# Substitutions in a nanobody designed against a bacterial HTH iclR-type domain-containing protein

Target, an HTH iclR-type domain-containing protein: MSQNSDAELTPSSPRFTPVQGQYLAFIYAYTQVLGRPPAEADLQRYFHVTPPSVHQMVLTLERLGLLSRQPGVARSIRLLAPPEALPLLRSPDHQPVKSSVQRY

Starting nanobody (numbered sequentially, not by an antibody scheme): QVQLQESGGGLVQAGGSLRLSCAASGSISNIITMGWYRQAPGKEREFVAGILGELFPNYADSVKGRFTISRDNDTVYLQMNSLKPEDTAVYYCAALGRSRRRGGAPGLYWGQGTQVTVSS

Backbone model:
Amino acid sequence: MSQNSDAELTPSSPRFTPVQGQYLAFIYAYTQVLGRPPAEADLQRYFHVTPPSVHQMVLTLERLGLLSRQPGVARSIRLLAPPEALPLLRSPDHQPVKSSVQRY
Amino acid sequence: QVQLQESGGGLVQAGGSLRLSCAASGSISNIITMGWYRQAPGKEREFVAGILGELFPNYADSVKGRFTISRDNDTVYLQMNSLKPEDTAVYYCAALGRSRRRGGAPGLYWGQGTQVTVSS
Repeated sequence: MSQNSDAELTPSSPRFTPVQGQYLAFIYAYTQVLGRPPAEADLQRYFHVTPPSVHQMVLTLERLGLLSRQPGVARSIRLLAPPEALPLLRSPDHQPVKSSVQRY
Repeated sequence: QVQLQESGGGLVQAGGSLRLSCAASGSISNIITMGWYRQAPGKEREFVAGILGELFPNYADSVKGRFTISRDNDTVYLQMNSLKPEDTAVYYCAALGRSRRRGGAPGLYWGQGTQVTVSS
């Protein structure tokens, strides 16, 4: 009996942090169900973060090659990561902890 | 297979209300997003409302303030108030989730639609 030789490899994605992965998952889910990409304000509202924080994250994801966008054009984000590499989207209350808290 | 079953459509006079519901069943798991689209005769299907998780609703501008989306587990509802003749369409439920097989990409699933007719 052949178990298909494509037995699942460990699901892995291009390296991105857990927080970055949640942004990508949100962009995918929003686009699939709502039929257009999210605006940065939608990210601000879902993730409970400030506009500069969202904008910096979007720029970081673009620099990493995980999305593209047209500067100054709302809702121009296009996801470049493959959908199967994305984590499950968590609810706003269960987002991963950012590792920006440090004691100096 | 996943089945989405809409109900609650019908004929209503302008200014009236209807409540649509859509229940997901079958092999889909981890339904993260559910939503509603509509299609009037001769037009393209358009987004009406969606809800990410259970707490993050979004609306098309044309229905904002008149329609309310809500979700309870695998059932999504659309309360439609102050209905106008231009709201006449077939309304389709949509859901994004994963198959029960682990590691699969999320899939988008559609219902068969329910007719809403708003007479003047």

All structures and outcomes here come from computational prediction, not measurement, and real binding may differ.

## F to L at position 56, L to Q at position 96

In the starting binder, F56 in CDR2 packs against target F26, D42, R45 and Y46, and L96 in CDR3 against target Y28, A29 and Q32. The double mutant is predicted to bind worse, so the starting design remains the current lead. No reliable pose emerges. Losing the aromatic ring or placing an amide on a largely nonpolar patch could each be responsible.

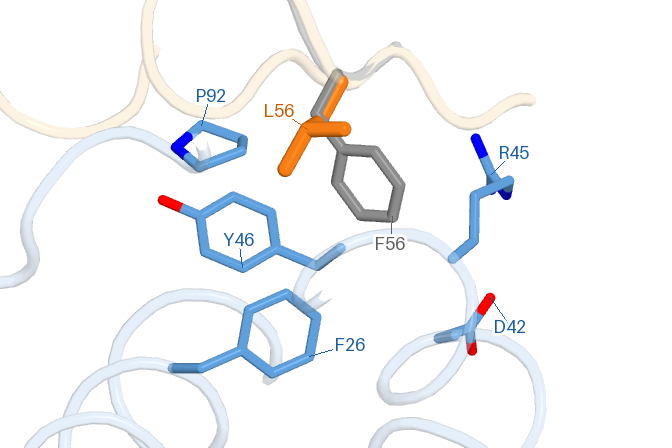
F to L at position 56, overlaid on the earlier pose near target F26, D42, R45 and Y46, with the old side chain gray, the new one orange and target residues blue. Throughout, dashed lines are the polar contacts of just the one model drawn; the discussion ignores those that don't recur across predictions.

## L to A at position 52, G to D at position 103

Binder L52 in CDR2 rests on target F26, A29 and Y30, while G103 in CDR3 has no stable contact. Relative to the current lead, these substitutions are predicted to disfavor complex formation and are dropped. The binder's placement becomes uncertain. Alanine may be too short to reach the aromatic rings, although the aspartate could also contribute.

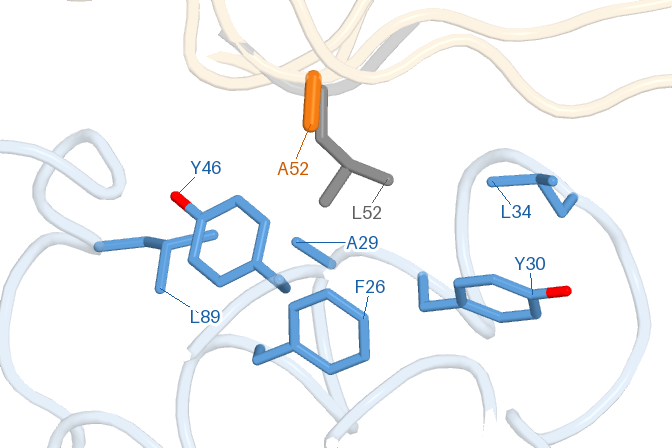
L to A at position 52, overlaid on the earlier pose near target F26, A29 and Y30.

## N to Y at position 58, R to F at position 98, P to D at position 106

Binder N58 in CDR2 touches target L34 and hydrogen-bonds to target R45. In CDR3, R98 bonds to the backbone of target L86 and touches L88, while P106 lies against target Y28 and bonds to it through its own backbone. Predicted recognition is poorer than in the current lead, which stays. The mutant has no dependable pose, and with several hydrogen-bonding positions altered together, the cause cannot be isolated.

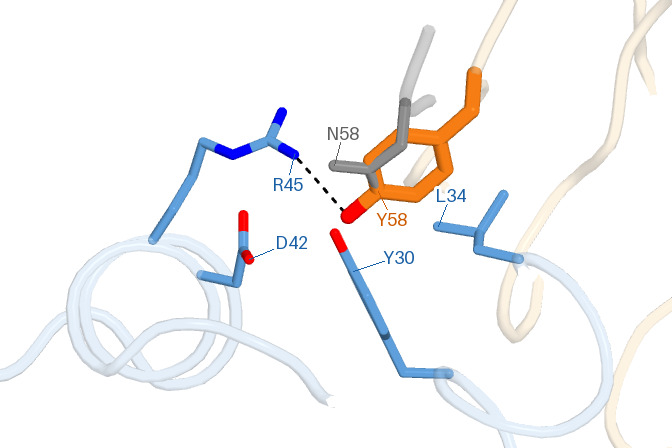
N to Y at position 58, with target Y30, L34, D42 and R45.

## L to I at position 52, G to I at position 53, P to L at position 106

Binder L52 contacts target F26, A29 and Y30, its neighbor G53 has no lasting partner, and P106 engages target Y28. The mutant is expected to bind more readily and becomes the current lead.

Binder I52 keeps target F26 and Y30, and I53 reaches target loop residues L89 and S91. Binder L106 still touches target Y28 but without the hydrogen bond, and binder A105 leaves target E84. Added nonpolar surface at position 53 plausibly helps, though no substitution is tested alone.

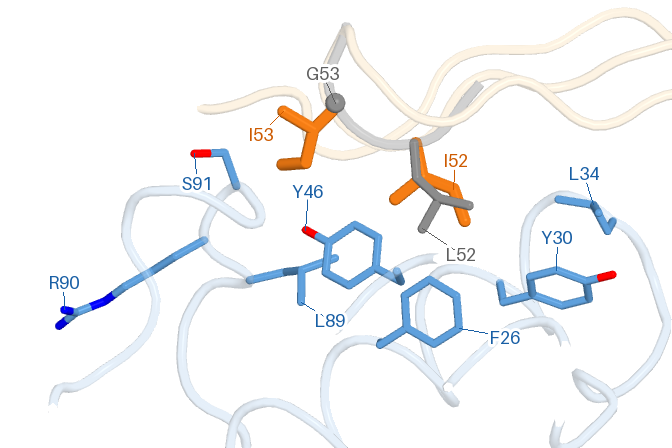
L to I at position 52 and G to I at position 53, with target F26, Y30, L89 and S91.

## N to E at position 58, S to R at position 99

Binder N58 sits against target L34 and hydrogen-bonds to target R45, whereas S99 in CDR3 makes no consistent contact. This mutant is predicted to bind better, and both substitutions are carried forward.

Binder E58 forms a salt bridge with target R45 and lies against Y30 and L34, while binder R99 stays unengaged. The charge pair may outweigh repulsion from nearby target D42, but an indirect effect of the new arginine is not excluded.

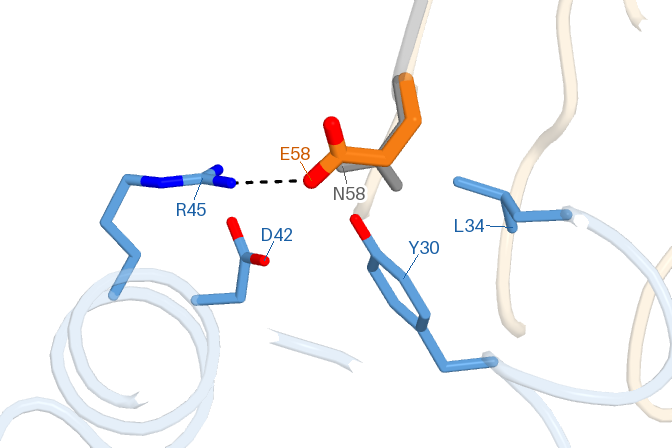
N to E at position 58, with target Y30, L34, D42 and R45.

## F to M at position 56

In the current lead, F56 contacts target F26, R45 and Y46. Methionine here is predicted to disfavor complex formation and is not kept.

Binder M56 touches target F26, D42 and Y46 but not R45. Binder L55 gains target P92, while I53 loses target S91. A flexible chain probably replaces a flat ring poorly among aromatic side chains and an arginine.

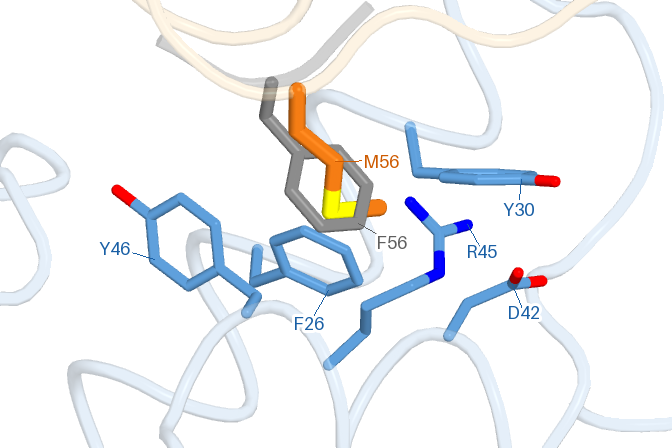
F to M at position 56, with target F26, Y30, D42, R45 and Y46.

## E to G at position 54

Binder E54 in CDR2 has no persistent target contact. In this mutant, predicted recognition is far poorer, and the current lead stands.

Binder G54 only grazes target P92, but its surroundings shift. Binder F56 loses target F26 and Y46, and framework Y37 stops packing against target V33. Meanwhile, binder L55 moves onto target F26 and Y30, and I52 onto target L34. In this sequence context, glycine may let CDR2 rearrange and displace F56.

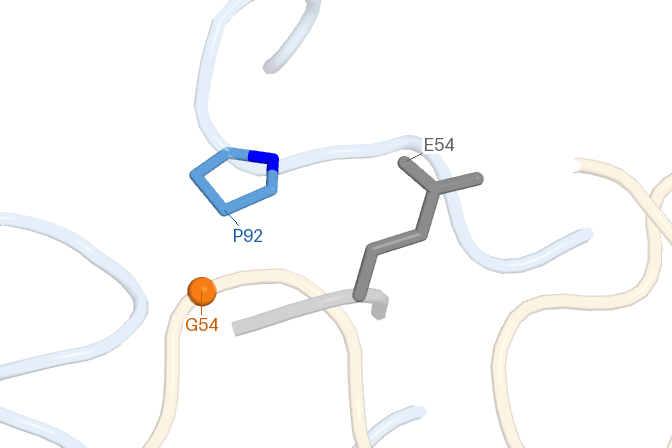
E to G at position 54 near target P92, with the old binder overlaid on the new pose.

## N to F at position 30, T to L at position 33, E to T at position 58, L to I at position 96

In CDR1, N30 touches target L88 and T33 touches target V33. Binder E58 pairs with target R45, and L96 contacts target A29 and Q32. The mutant is expected to bind much less readily and is discarded. Its pose is unresolved. Threonine cannot form the salt bridge, but the other substitutions may matter as much.

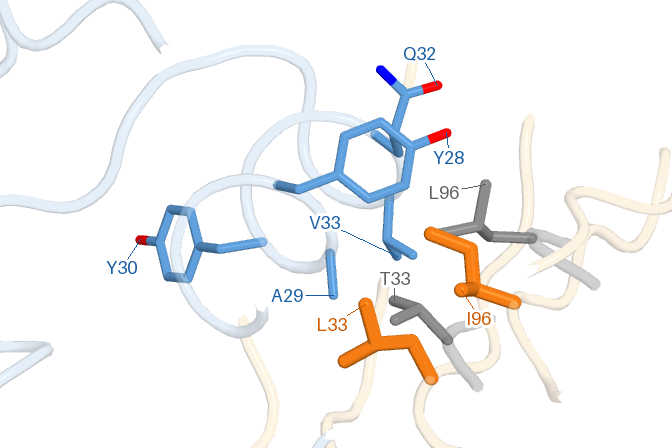
L to I at position 96 and T to L at position 33, with target Y28, A29, Y30, Q32 and V33.

## P to T at position 57

Binder P57 lies between F56 and E58 in CDR2, without a regular target contact. The mutant is predicted to bind better and becomes the current lead.

Binder T57 only brushes target R45, but F56 gains target Y30. The benefit may be indirect, with removal of proline's backbone constraint letting the neighboring ring settle.

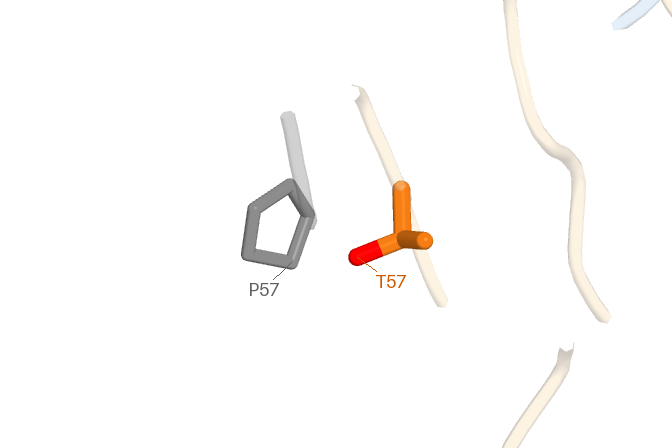
P to T at position 57, with no target residue near enough to draw.

## I to V at position 32, G to H at position 35, I to M at position 52, L to V at position 96

In CDR1, I32 contacts target L89 and G35 skims target V33. Binder I52 rests on target F26 and Y30, and L96 on target Y28, A29 and Q32. Together the substitutions are predicted to strongly disfavor complex formation, and none is retained. No trustworthy pose results. The shorter valines could leave gaps and histidine could crowd the interface, but the effects are inseparable.

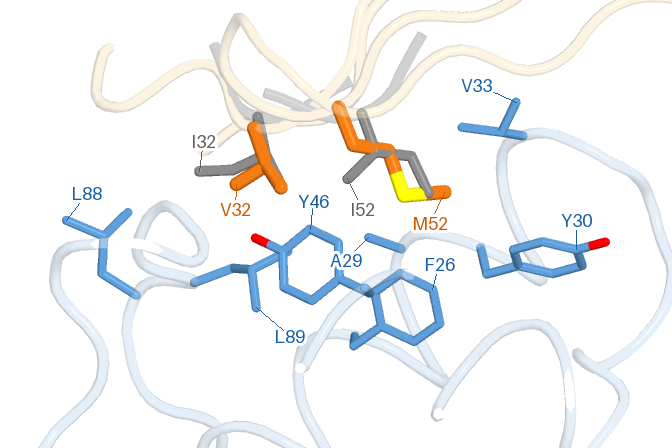
I to M at position 52 and I to V at position 32, with target F26, Y30, L88 and L89.

## F to V at position 56, E to I at position 58

Binder F56 contacts target F26, Y30, D42, R45 and Y46, while E58 hydrogen-bonds to target Y30 and pairs with R45. Predicted recognition is much poorer than in the current lead, which is retained. The binder cannot be placed with confidence, plausibly because both the ring and the charge facing target R45 are gone.

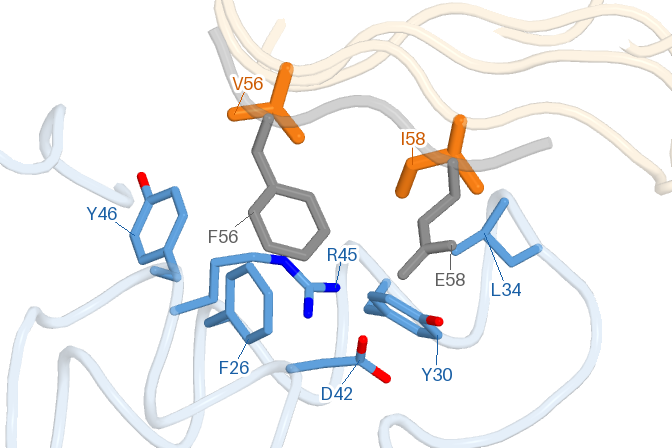
E to I at position 58 and F to V at position 56, with target F26, Y30, D42, R45 and Y46.

## I to L at position 32, F to S at position 56

Binder I32 touches target L89, and F56 occupies the patch around target F26, Y30 and Y46. The mutant is expected to bind far less readily and is set aside. It yields no credible pose. Small, polar serine is the likelier cause, since leucine at least preserves the size and hydrophobicity of isoleucine.

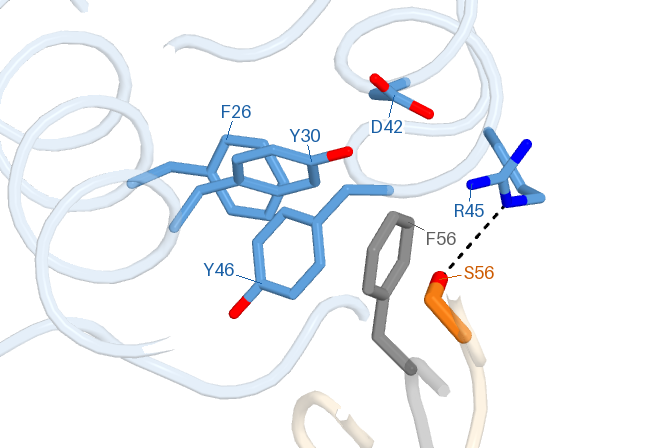
F to S at position 56, with target F26, Y30, D42, R45 and Y46.

## R to P at position 101

Binder R101 in CDR3 makes no sustained target contact. The mutant is predicted to bind about the same, so the current lead is unchanged. Binder P101 is equally unengaged, suggesting that neither charge nor backbone freedom matters much here.

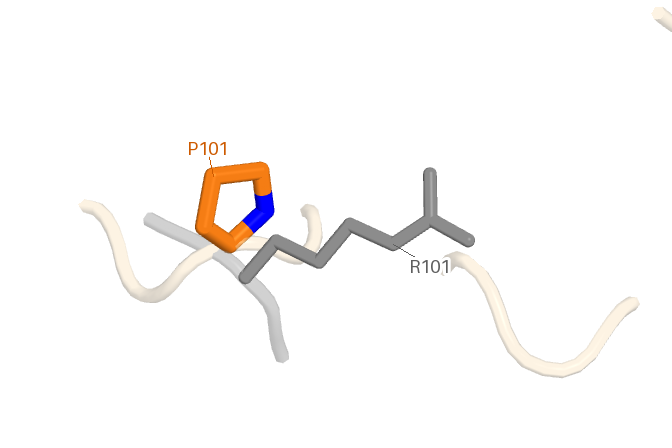
R to P at position 101, with no target residue within drawing range.

## T to L at position 33, F to V at position 56, L to N at position 96

Binder T33 touches target V33, F56 fills the aromatic patch beside target R45, and L96 lies on target Y28, A29 and Q32. This combination is predicted to disfavor complex formation and is not adopted.

Binder L33 spreads over target A29, Y30 and V33, and N96 contacts target A29 and V33. Binder V56 retains only a marginal contact with target R45, and E58 stops packing against target Y30. Binder I32 and I52 reach target Y46, and N30 bonds to the backbone of target L89. These gains apparently fail to offset the losses, of which the ring's contacts are the most conspicuous.

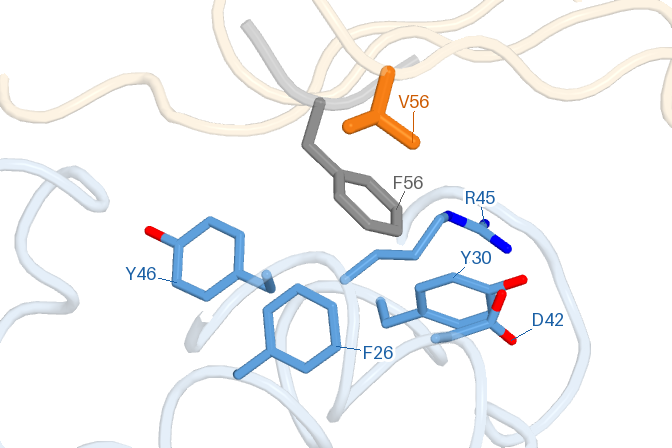
F to V at position 56, with target F26, Y30, D42, R45 and Y46.

## R to W at position 102

Binder R102 in CDR3 has no stable target partner. Predicted recognition roughly equals that of the current lead, which stays in place. Binder W102 finds no partner either, so its large ring probably has nothing to bury against.

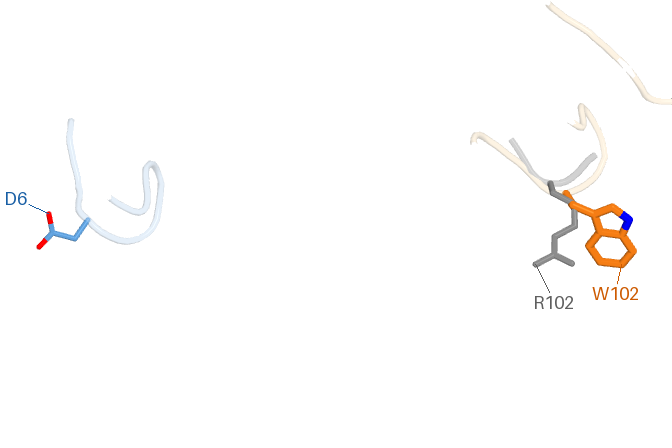
R to W at position 102, with target D6.

## I to L at position 52, F to P at position 56, R to Y at position 98

Binder I52 and F56 share target F26 and Y30, with F56 also reaching D42, R45 and Y46. Binder R98 lightly touches target L88. The mutant is expected to bind much less readily and is dropped, with no well-defined pose. Leucine at position 52 was compatible with the starting pose, so suspicion falls more on proline, which removes the aromatic ring and constrains the backbone. The tyrosine may also contribute.

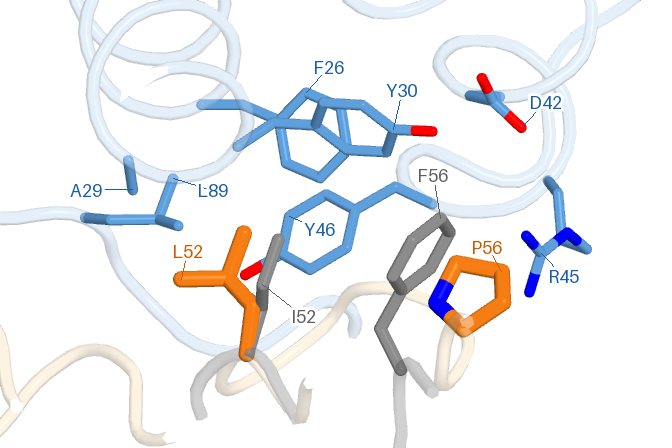
I to L at position 52 and F to P at position 56, overlaid on the earlier pose near target F26, Y30, R45 and Y46.

## M to G at position 34, G to P at position 103

Binder M34 in CDR1 grazes target V33, and G103 has no lasting contact. The mutant is predicted to bind better and becomes the current lead.

The contacts at both positions are unchanged. Elsewhere, binder T33 gains target A29, I53 gains target Y46 and L108 gains target Q32, while L106 stops packing against target Y28. A shift in loop conformation seems likely, but cannot be assigned to either substitution.

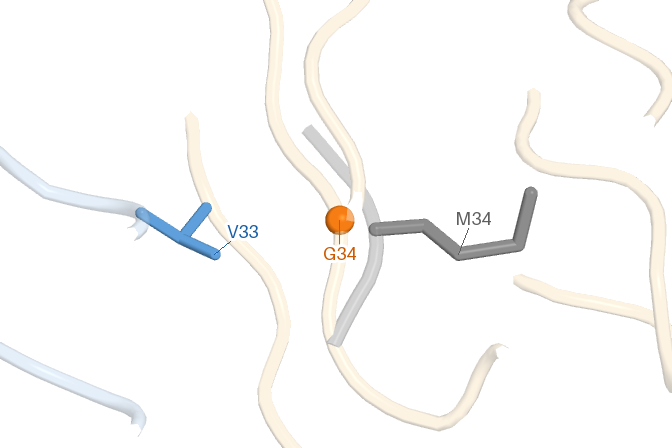
M to G at position 34, with target V33.

## E to G at position 54, G to N at position 107

Binder E54 remains unengaged, and G107 in CDR3 brushes target Y28. The substitutions are predicted to leave complex formation essentially unaffected and are not carried forward.

Binder G54 skims target S91 and P92, and N107 has no stable contact. Binder T33 loses target A29, and I53 loses target Y46. Binder F56 keeps its contacts this time, so the earlier penalty for G54 appears to depend on context.

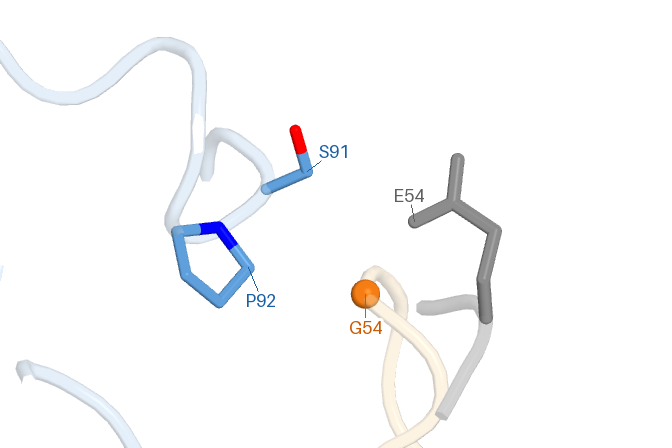
E to G at position 54, with target S91 and P92.

## T to D at position 33, E to G at position 54, L to D at position 55, G to N at position 107

Binder T33 contacts target A29 and V33, G107 grazes target Y28, and CDR2 residues E54 and L55 have no regular partners. Predicted recognition is improved, and this mutant becomes the current lead.

Binder D33 only skims target A29 and V33, G54 skims target S91 and P92, and N107 skims target Y28. Binder D55 has no stable contact. Binder I53 trades packing against target Y46 for a backbone hydrogen bond to it, and L96 gains target V33. Binder F56 loses target D42, and E58 loses its bond to target Y30. Comparison with the preceding mutant points to one or both aspartates, although their own contacts do not explain the gain.

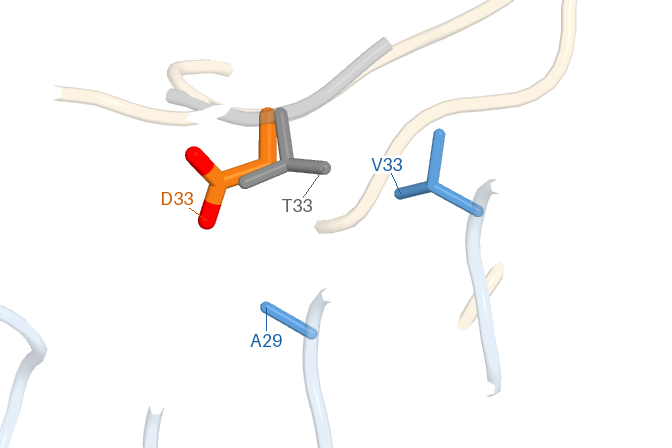
T to D at position 33, with target A29 and V33.

## The resulting design and what the target favors

This last mutant is the best overall, with a confidently modelled interface and far better predicted binding than the starting design.

Final sequence: QVQLQESGGGLVQAGGSLRLSCAASGSISNIIDGGWYRQAPGKEREFVAGIIIGDFTEYADSVKGRFTISRDNDTVYLQMNSLKPEDTAVYYCAALGRRRRRPGALNLYWGQGTQVTVSS

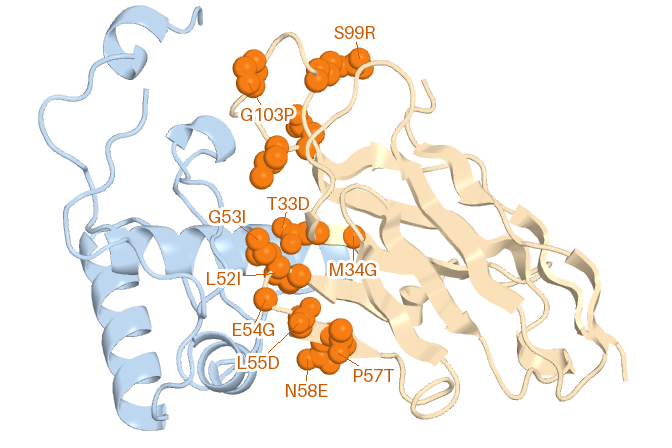
The final complex, with the target pale blue, the binder pale orange and side chains that differ from the start as orange spheres.

The predictions favor an interface centered on CDR2 and the target's helices. Binder position 56 appears to need an aromatic ring against target F26, Y30, R45 and Y46, since every mutant lacking that phenylalanine fares worse. Branched hydrophobic residues suit position 52, against target F26, A29 and Y30, and position 53, against the target loop from L89 to S91. Glutamate at position 58 pairs with target R45, and threonine is preferred to proline at position 57, whose backbone also bonds to that arginine in the final model.

Binder framework residues Y37 and F47, never varied, support this core: Y37 bonds to the backbone of target V33 and G35, and F47 covers target L34. In CDR3, leucines at positions 96, 106 and 108 together engage target Y28, A29, Q32, V33 and L88, and A105 touches target E84.

The predictions argue against replacing binder F56 and, less firmly because those substitutions never come alone, against replacing L96, shortening position 52 or removing the charge at position 58. Glycine at position 54 is risky in isolation but tolerated in other contexts, while the substitutions tried at positions 101 and 102 offer no predicted gain.